# Shaping a nanobody against YoeB

We start with a 120-residue nanobody lying across a helix and the neighboring strands of YoeB, a putative mRNA interferase from Gammaproteobacteria.

Here is the target: MRSISFINDSWHDYVTLEATDKKRHKKLNGIIKEMLRSDEPSQGTGQPEALKHEYSGCYSRHLSKKERLIYRFDDECIYIVSISGHYGDH

And here is the starting nanobody: QVQLQESGGGLVQAGGSLRLSCAASGSTSSIAAMGWYRQAPGKEREFVAGISIHGIEGYADSVKGRFTISRDNDTVYLQMNSLKPEDTAVYYCAALSRNDGDDPSLRRYWGQGTQVTVSS

Predicted complex (target, then binder):
Amino acid sequence: MRSISFINDSWHDYVTLEATDKKRHKKLNGIIKEMLRSDEPSQGTGQPEALKHEYSGCYSRHLSKKERLIYRFDDECIYIVSISGHYGDH
Amino acid sequence: QVQLQESGGGLVQAGGSLRLSCAASGSTSSIAAMGWYRQAPGKEREFVAGISIHGIEGYADSVKGRFTISRDNDTVYLQMNSLKPEDTAVYYCAALSRNDGDDPSLRRYWGQGTQVTVSS
Repeated sequence: MRSISFINDSWHDYVTLEATDKKRHKKLNGIIKEMLRSDEPSQGTGQPEALKHEYSGCYSRHLSKKERLIYRFDDECIYIVSISGHYGDH
Repeated sequence: QVQLQESGGGLVQAGGSLRLSCAASGSTSSIAAMGWYRQAPGKEREFVAGISIHGIEGYADSVKGRFTISRDNDTVYLQMNSLKPEDTAVYYCAALSRNDGDDPSLRRYWGQGTQVTVSS
């Protein structure tokens, strides 16, 4: 089972959802639990998509129509990069 | 509206342990999470560990397995074990608090920082 790590300001993003949007926070935690149990975090809930350009090597999953989880992984860890969905919204 | 008082920093040899404390006062009912950041000379401040009011813990990869965050009411602790010279930094307590009204963002409050120095 992989471990979880928060990079950049993603801890702030995570806590923001916990404090302000229980529904999306619950969905995010469900996705995280799924990824920790999975041999292949590039697949699963929320329409995982490999990203390009400045996020090459990362994946996204949908939390809503407008918000995405951006993450990457190796054999030992899931790295939470961003939660507020900044990719593609800029 | 939130004041943070840190303690517990100091000088320790590599492999040693320290325990940091941070007491929050003021408008503490609006706090959603507390945690620790650190800043080494010439580097940007980086996240170390956090704990939400619901008990969810988060750690930076560099400290996972060595550092443990815990909370007792409005005080958070960072137990730092197996310290390395690379852990040398000023450690800042942080609180993330809900804003008034309909602003969905969080306000971040900082402590003054406490120096941790790990000698080889």

Numbering runs sequentially along each chain, without an antibody scheme. Along the target's helix, Ala33 of CDR1 rests on Val15, while His54 and Ile56 of CDR2 meet Glu18 and Tyr14. From CDR3, Leu96, Arg98 and Leu106 together cover His12, Val15, Thr16 and Ala19. In the framework, Phe47 leans on the target's Trp11, and Asp61 reaches its Ser5 and Tyr79.

Every structure and outcome we discuss is a computer prediction, not a measurement. We compare each mutant with the parent, meaning the best design so far.

## 1. S52H and P104Q

S52H with P104Q likely disfavors complex formation, so we keep the parent. There, Ser52 only grazes the target's Trp11, and Pro104 its Thr20. The mutant cannot be placed reliably, and such faint contacts don't explain the loss.

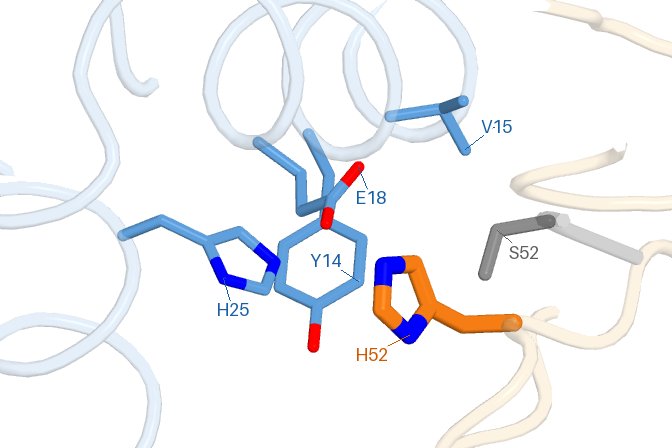
S52H near target Tyr14, Val15, Glu18 and His25, with the old side chain gray, the new one orange and the target's residues blue. Only one of the repeated predictions is pictured each time, with dashes for its possible hydrogen bonds; the description keeps to bonds found in a majority of the models.

## 2. A32L and A33V

As a result of A32L and A33V, predicted affinity decreases, and the parent stays. Ala33 sits against the target's Val15, which Ala32 just brushes. Larger side chains may crowd the helix, though the mutant's position is uncertain.

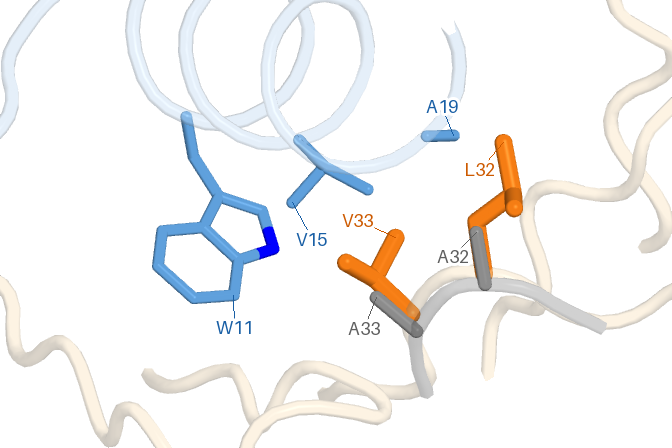
A32L and A33V, laid onto the parent's pose, with target Trp11, Val15 and Ala19.

## 3. G58A and R108K

G58A with R108K versus the parent: the predicted advantage goes to the parent, which we keep. Gly58 lightly touches the target's Phe6 and Trp11, and Arg108 its His12. No dependable pose emerges. Perhaps even a methyl group is too much beside those two aromatics, but the lysine could also be responsible.

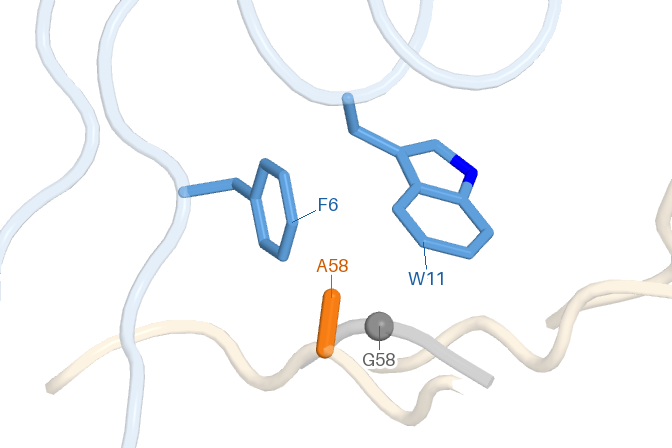
G58A beside target Phe6 and Trp11.

## 4. G58S and Y59N

The effect of G58S and Y59N on computed binding is a reduction, so we drop both. Gly58 again gains a side chain, while Tyr59, which skims the target's strand from Ile4 to Phe6, loses its ring. The mutant has no clear placement, and either change might disturb the approach to that strand.

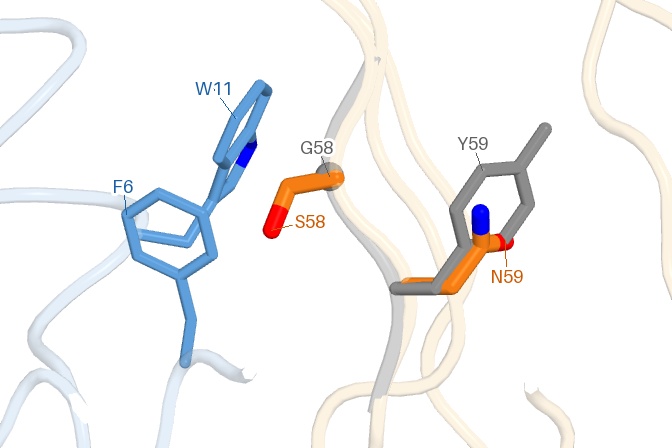
G58S and Y59N on the parent's pose, with target Phe6 and Trp11.

## 5. H54S and L96P

Under H54S and L96P, predicted affinity goes up, and this mutant becomes the parent. His54 lay against the target's Glu18; the smaller serine instead hydrogen-bonds to Asn29. Pro96 keeps the leucine's contact with target Val15 but gives up His12.

Now look further out. Ala32 settles against the target's Glu18, Ile56 reaches its Lys33, and Tyr59 pairs backbone to backbone with its Ile4. The nanobody seems to seat CDR2 more closely, although we cannot credit either mutation alone.

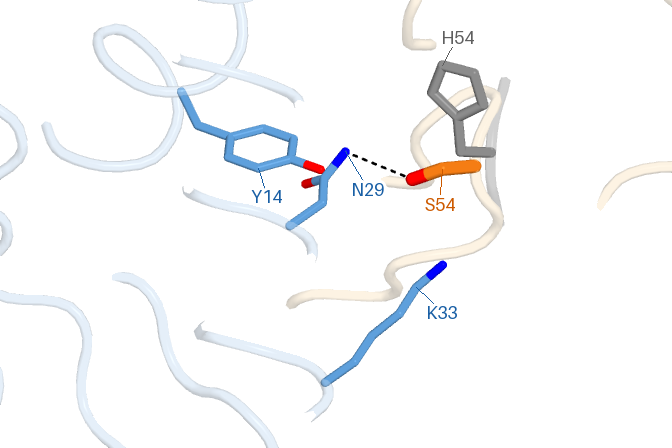
H54S, with the old binder laid onto the new pose, near target Tyr14, Asn29 and Lys33.

## 6. G50P and L106R

When G50P and L106R are modeled, the complex is strongly destabilized, and we discard them. Gly50 sits at the edge of the target's Trp11, and Leu106 covers its Val15. With no trustworthy pose, we can only infer: proline may distort the strand entering CDR2, and arginine brings charge to a hydrophobic contact.

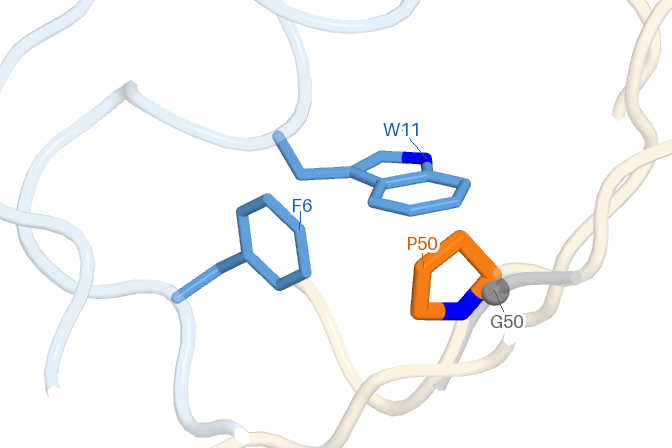
G50P on the parent's pose, with target Phe6 and Trp11.

## 7. G50K and L106F

G50K with L106F likely disfavors complex formation by a wide margin, so the parent stands. Again the mutant's placement is unresolved. Phenylalanine is hydrophobic, but may be too bulky against the target's Val15. Both replacements of Gly50 accompany large losses, suggesting little room near target Trp11, though position 106 changes each time too.

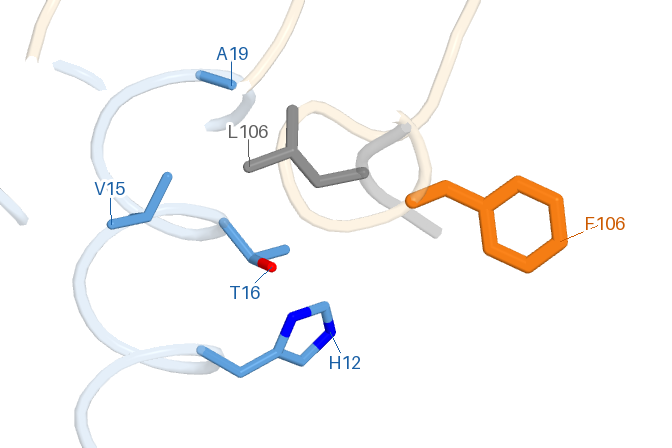
L106F on the parent's pose, with target His12, Val15, Thr16 and Ala19.

## 8. Y59F and L106I

As a result of Y59F and L106I, predicted affinity roughly holds, and we keep the parent. Phe59 makes the same backbone hydrogen bonds as tyrosine, to the target's Ile4, Ser5 and Phe6, so the hydroxyl appears dispensable. Ile106 leaves target Val15 and only brushes His12, at no evident net cost.

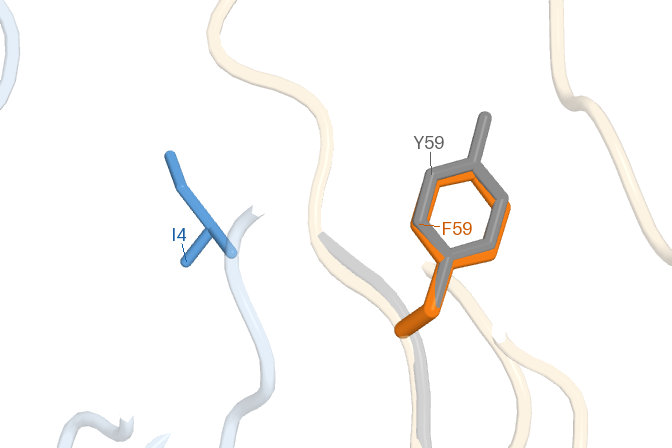
Y59F beside target Ile4.

## 9. I56Q and Y59M

I56Q with Y59M versus the parent: a large predicted advantage to the parent, which stays. Ile56 nestles among the target's Tyr14, Ile32 and Lys33, whose ring and hydrocarbon chains should suit it better than a polar amide. Methionine could in principle keep the backbone bonds at 59, so I suspect the glutamine, but we have no reliable pose to check.

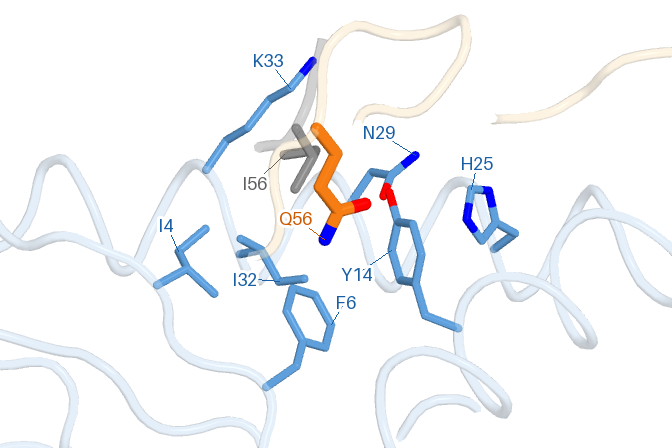
I56Q on the parent's pose, among target Ile4, Phe6, Tyr14, His25, Asn29, Ile32 and Lys33.

## 10. S52L and S54Q

The effect of S52L and S54Q on modeled binding is a steep reduction, and neither is kept. In the parent, Ser52 lies against the target's Tyr14 and hydrogen-bonds to it, while Ser54 bonds to its Asn29. Leucine has no hydroxyl, and glutamine may be too long, which could explain why the mutant finds no convincing fit.

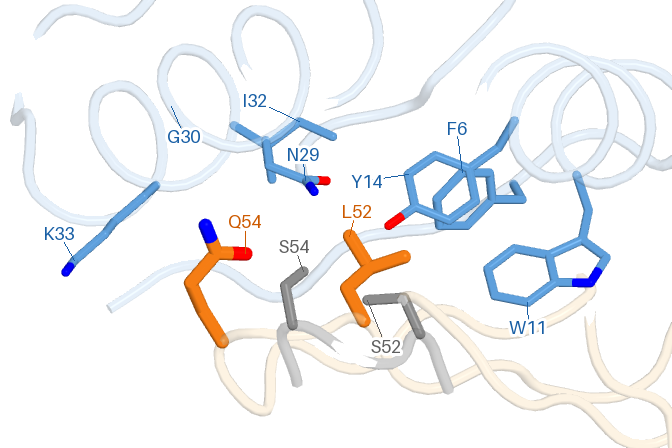
S52L and S54Q amid target residues including Trp11, Tyr14, Asn29 and Lys33.

## 11. G58N and R108F

Under G58N and R108F, expected affinity goes down, so we stay with the parent. Phenylalanine cannot replace Arg108's hydrogen bond to the target's His12, and asparagine adds bulk where Gly58 skims its Ile4 and Phe6. The pose is uncertain, but alanine, serine and asparagine at 58 have now all accompanied losses.

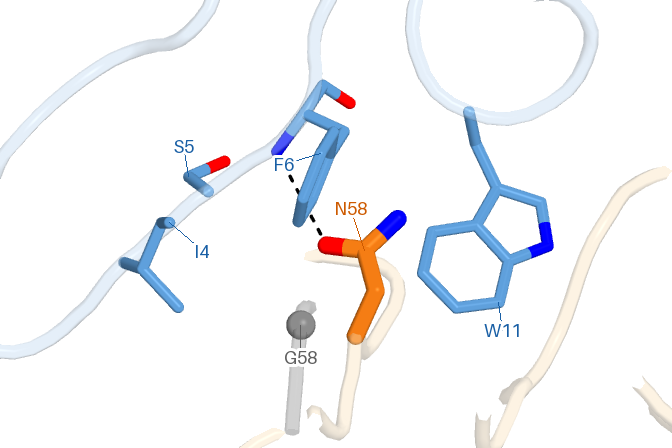
G58N near target Ile4, Ser5, Phe6 and Trp11.

## 12. A32V and I53N

When A32V and I53N are modeled, the complex is greatly stabilized, and we carry both forward. Val32 rests on the target's Glu18, as alanine did. Ile53 hardly reached that glutamate, and Asn53 has no lasting target contact. Elsewhere, Ser54 gains a backbone hydrogen bond with target Lys33, and Leu106 regains target Ala19.

Valine may fill the space better, and asparagine may suit an exposed position, but the local contacts don't explain so large a gain.

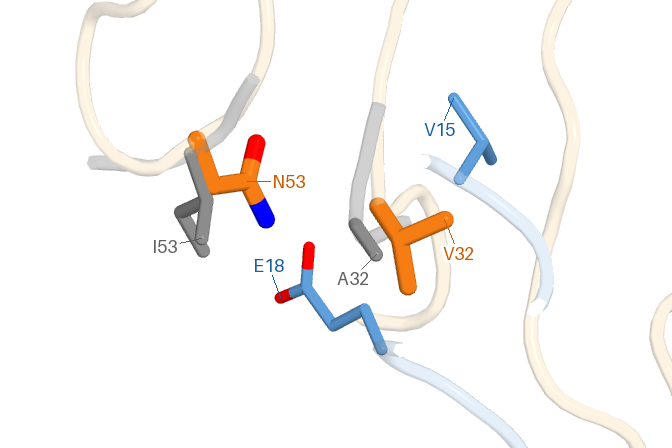
A32V and I53N with target Val15 and Glu18.

## 13. I51G and Y59T

I51G with Y59T likely favors complex formation, giving us a new parent. Position 51 only grazes the target's Trp11, before and after. Thr59 keeps the backbone pairing with target Ile4 and Phe6, but loses the bond to Ser5. Meanwhile Phe47 gains contact with the target's Phe6 and Asp61 with its Ile7, as Leu106 leaves its Thr16. Threonine suits strands, and the smaller residues may let the framework draw closer.

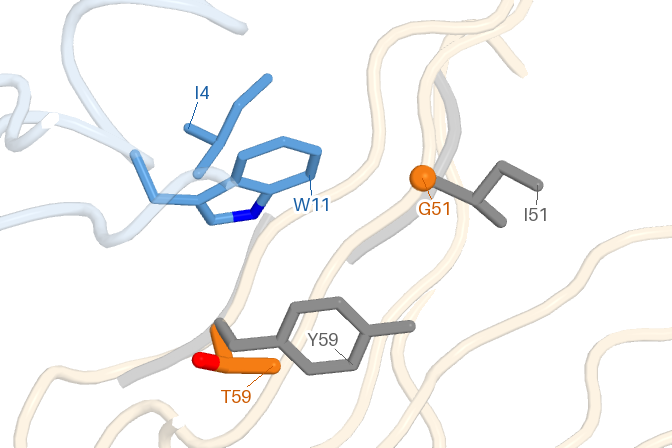
I51G and Y59T with target Ile4 and Trp11.

## 14. E57I and T59D

As a result of E57I and T59D, predicted affinity decreases sharply, and we drop both. Glu57 only brushed the target's Ile4, but Thr59 paired with its strand. The nanobody now sits differently, with neither position steadily touching the target. Aspartate is a poor strand former, which may contribute.

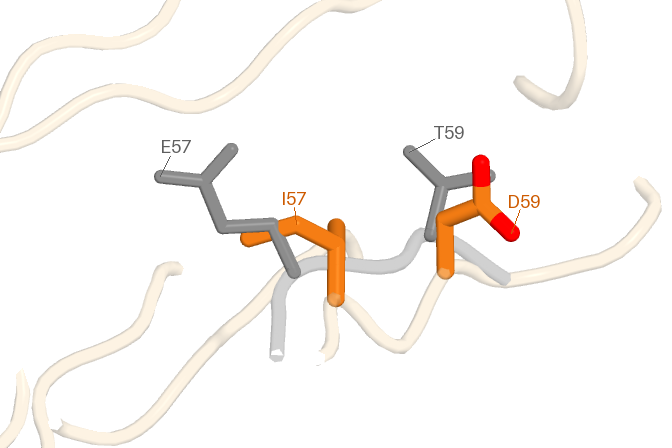
E57I and T59D, with the old binder laid onto the new pose and no target residue close enough to draw.

## 15. R98Y and L106I

R98Y with L106I versus the parent: the parent wins the prediction by far, and stays. Arg98 forms a salt bridge with the target's Glu18, despite the like charge of nearby Lys22, while Leu106 covers its Val15 and Ala19. The mutant has no settled pose. L106I was tolerated earlier, pointing toward the missing salt bridge, but that was in a different parent.

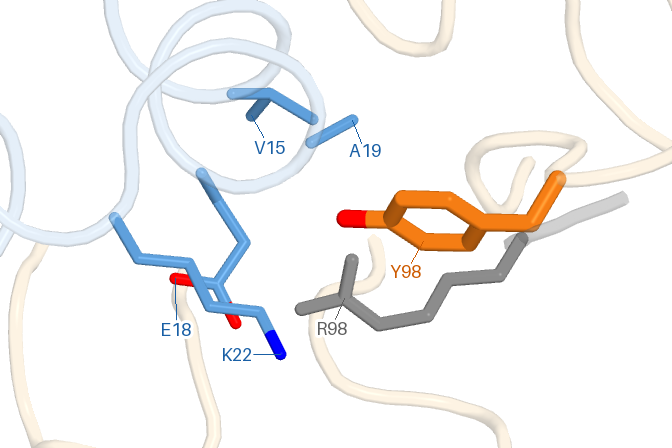
R98Y on the parent's pose, with target Val15, Glu18, Ala19 and Lys22.

## 16. S52T and T59D

The effect of S52T and T59D on computed binding is a large reduction, so neither goes forward. Thr52 presses against the target's Trp11 and Tyr14 but loses serine's hydrogen bond to Tyr14. Asp59 keeps the strand pairing this time, even adding a backbone bond to target Ser5. The cost may lie in the lost bond at 52, the new charge at 59, or both.

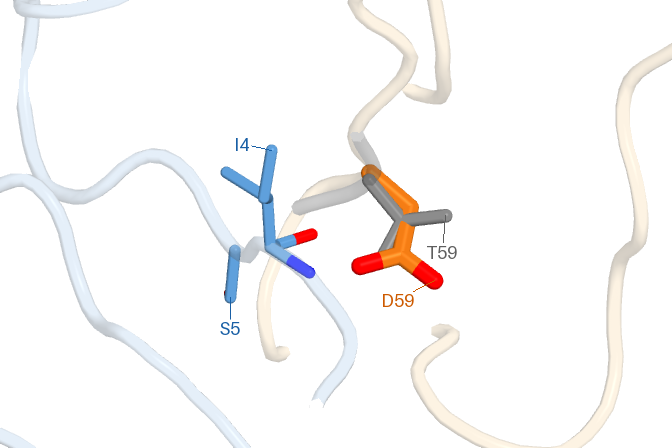
T59D beside target Ile4 and Ser5.

## 17. I56T and L106V

Under I56T and L106V, predicted affinity goes far down, and we keep the parent. The nanobody shifts to another pose. Thr56 leaves the target's Tyr14, Ile32 and Lys33, instead hydrogen-bonding to the backbone of the target's own Ser56 and touching its Gly57. Val106 makes no stable contact. Shrinking both hydrophobic side chains plausibly loosens the original fit.

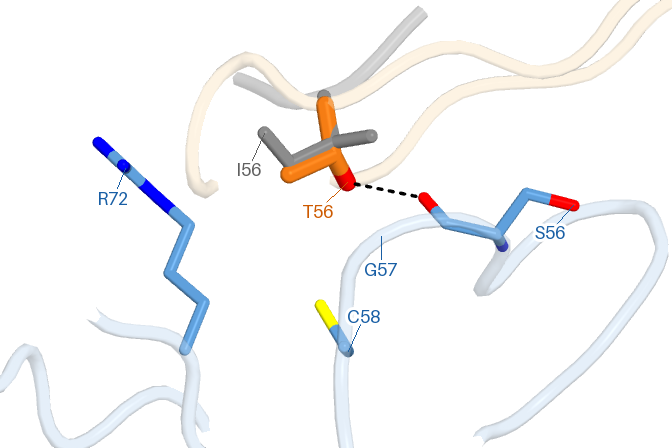
I56T, with the old binder laid onto the new pose, near target Ser56, Gly57, Cys58 and Arg72.

## What this target wants

The best design is mutant 13, carrying A32V, I51G, I53N, H54S, Y59T and L96P. It has a confidently modeled interface and is predicted to bind far better than the start.

Here is its sequence: QVQLQESGGGLVQAGGSLRLSCAASGSTSSIVAMGWYRQAPGKEREFVAGGSNSGIEGTADSVKGRFTISRDNDTVYLQMNSLKPEDTAVYYCAAPSRNDGDDPSLRRYWGQGTQVTVSS

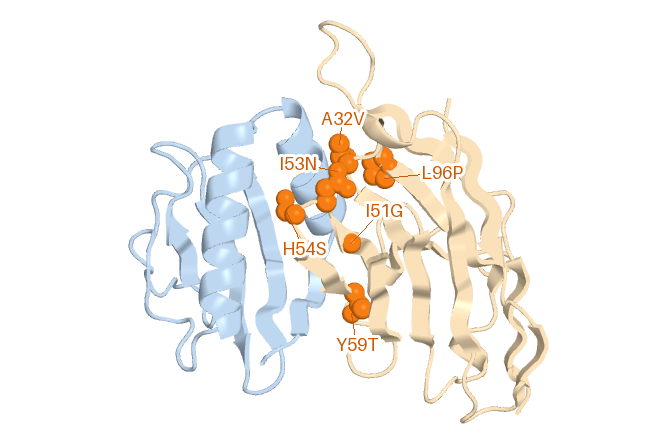
The final complex, with the target pale blue, the binder pale orange and side chains that differ from the start as orange spheres.

Because mutations come in pairs, our lessons about single positions are inferences. The predictions favor a CDR2 that pairs with the target's Ile4 and Phe6 through the backbone of an uncharged residue 59, such as threonine. They favor small serines at 52 and 54, bonding to target Tyr14 and Asn29, and a hydrophobic isoleucine at 56.

They also favor nonpolar cover for the target's Trp11, Val15 and Ala19, supplied by Ala33, Phe47, Pro96 and Leu106. Around that patch, Val32 and Arg98 meet target Glu18, and Arg108 bonds to its His12, while Asp61 and Lys64 hold the target's strands at Ser5, Ile7 and Tyr79.

Finally, the predictions argue against side chains at the binder's Gly50 and Gly58, extra bulk at 33, 52 or 54, polar residues at 56, aspartate at 59, and giving up either of those arginines.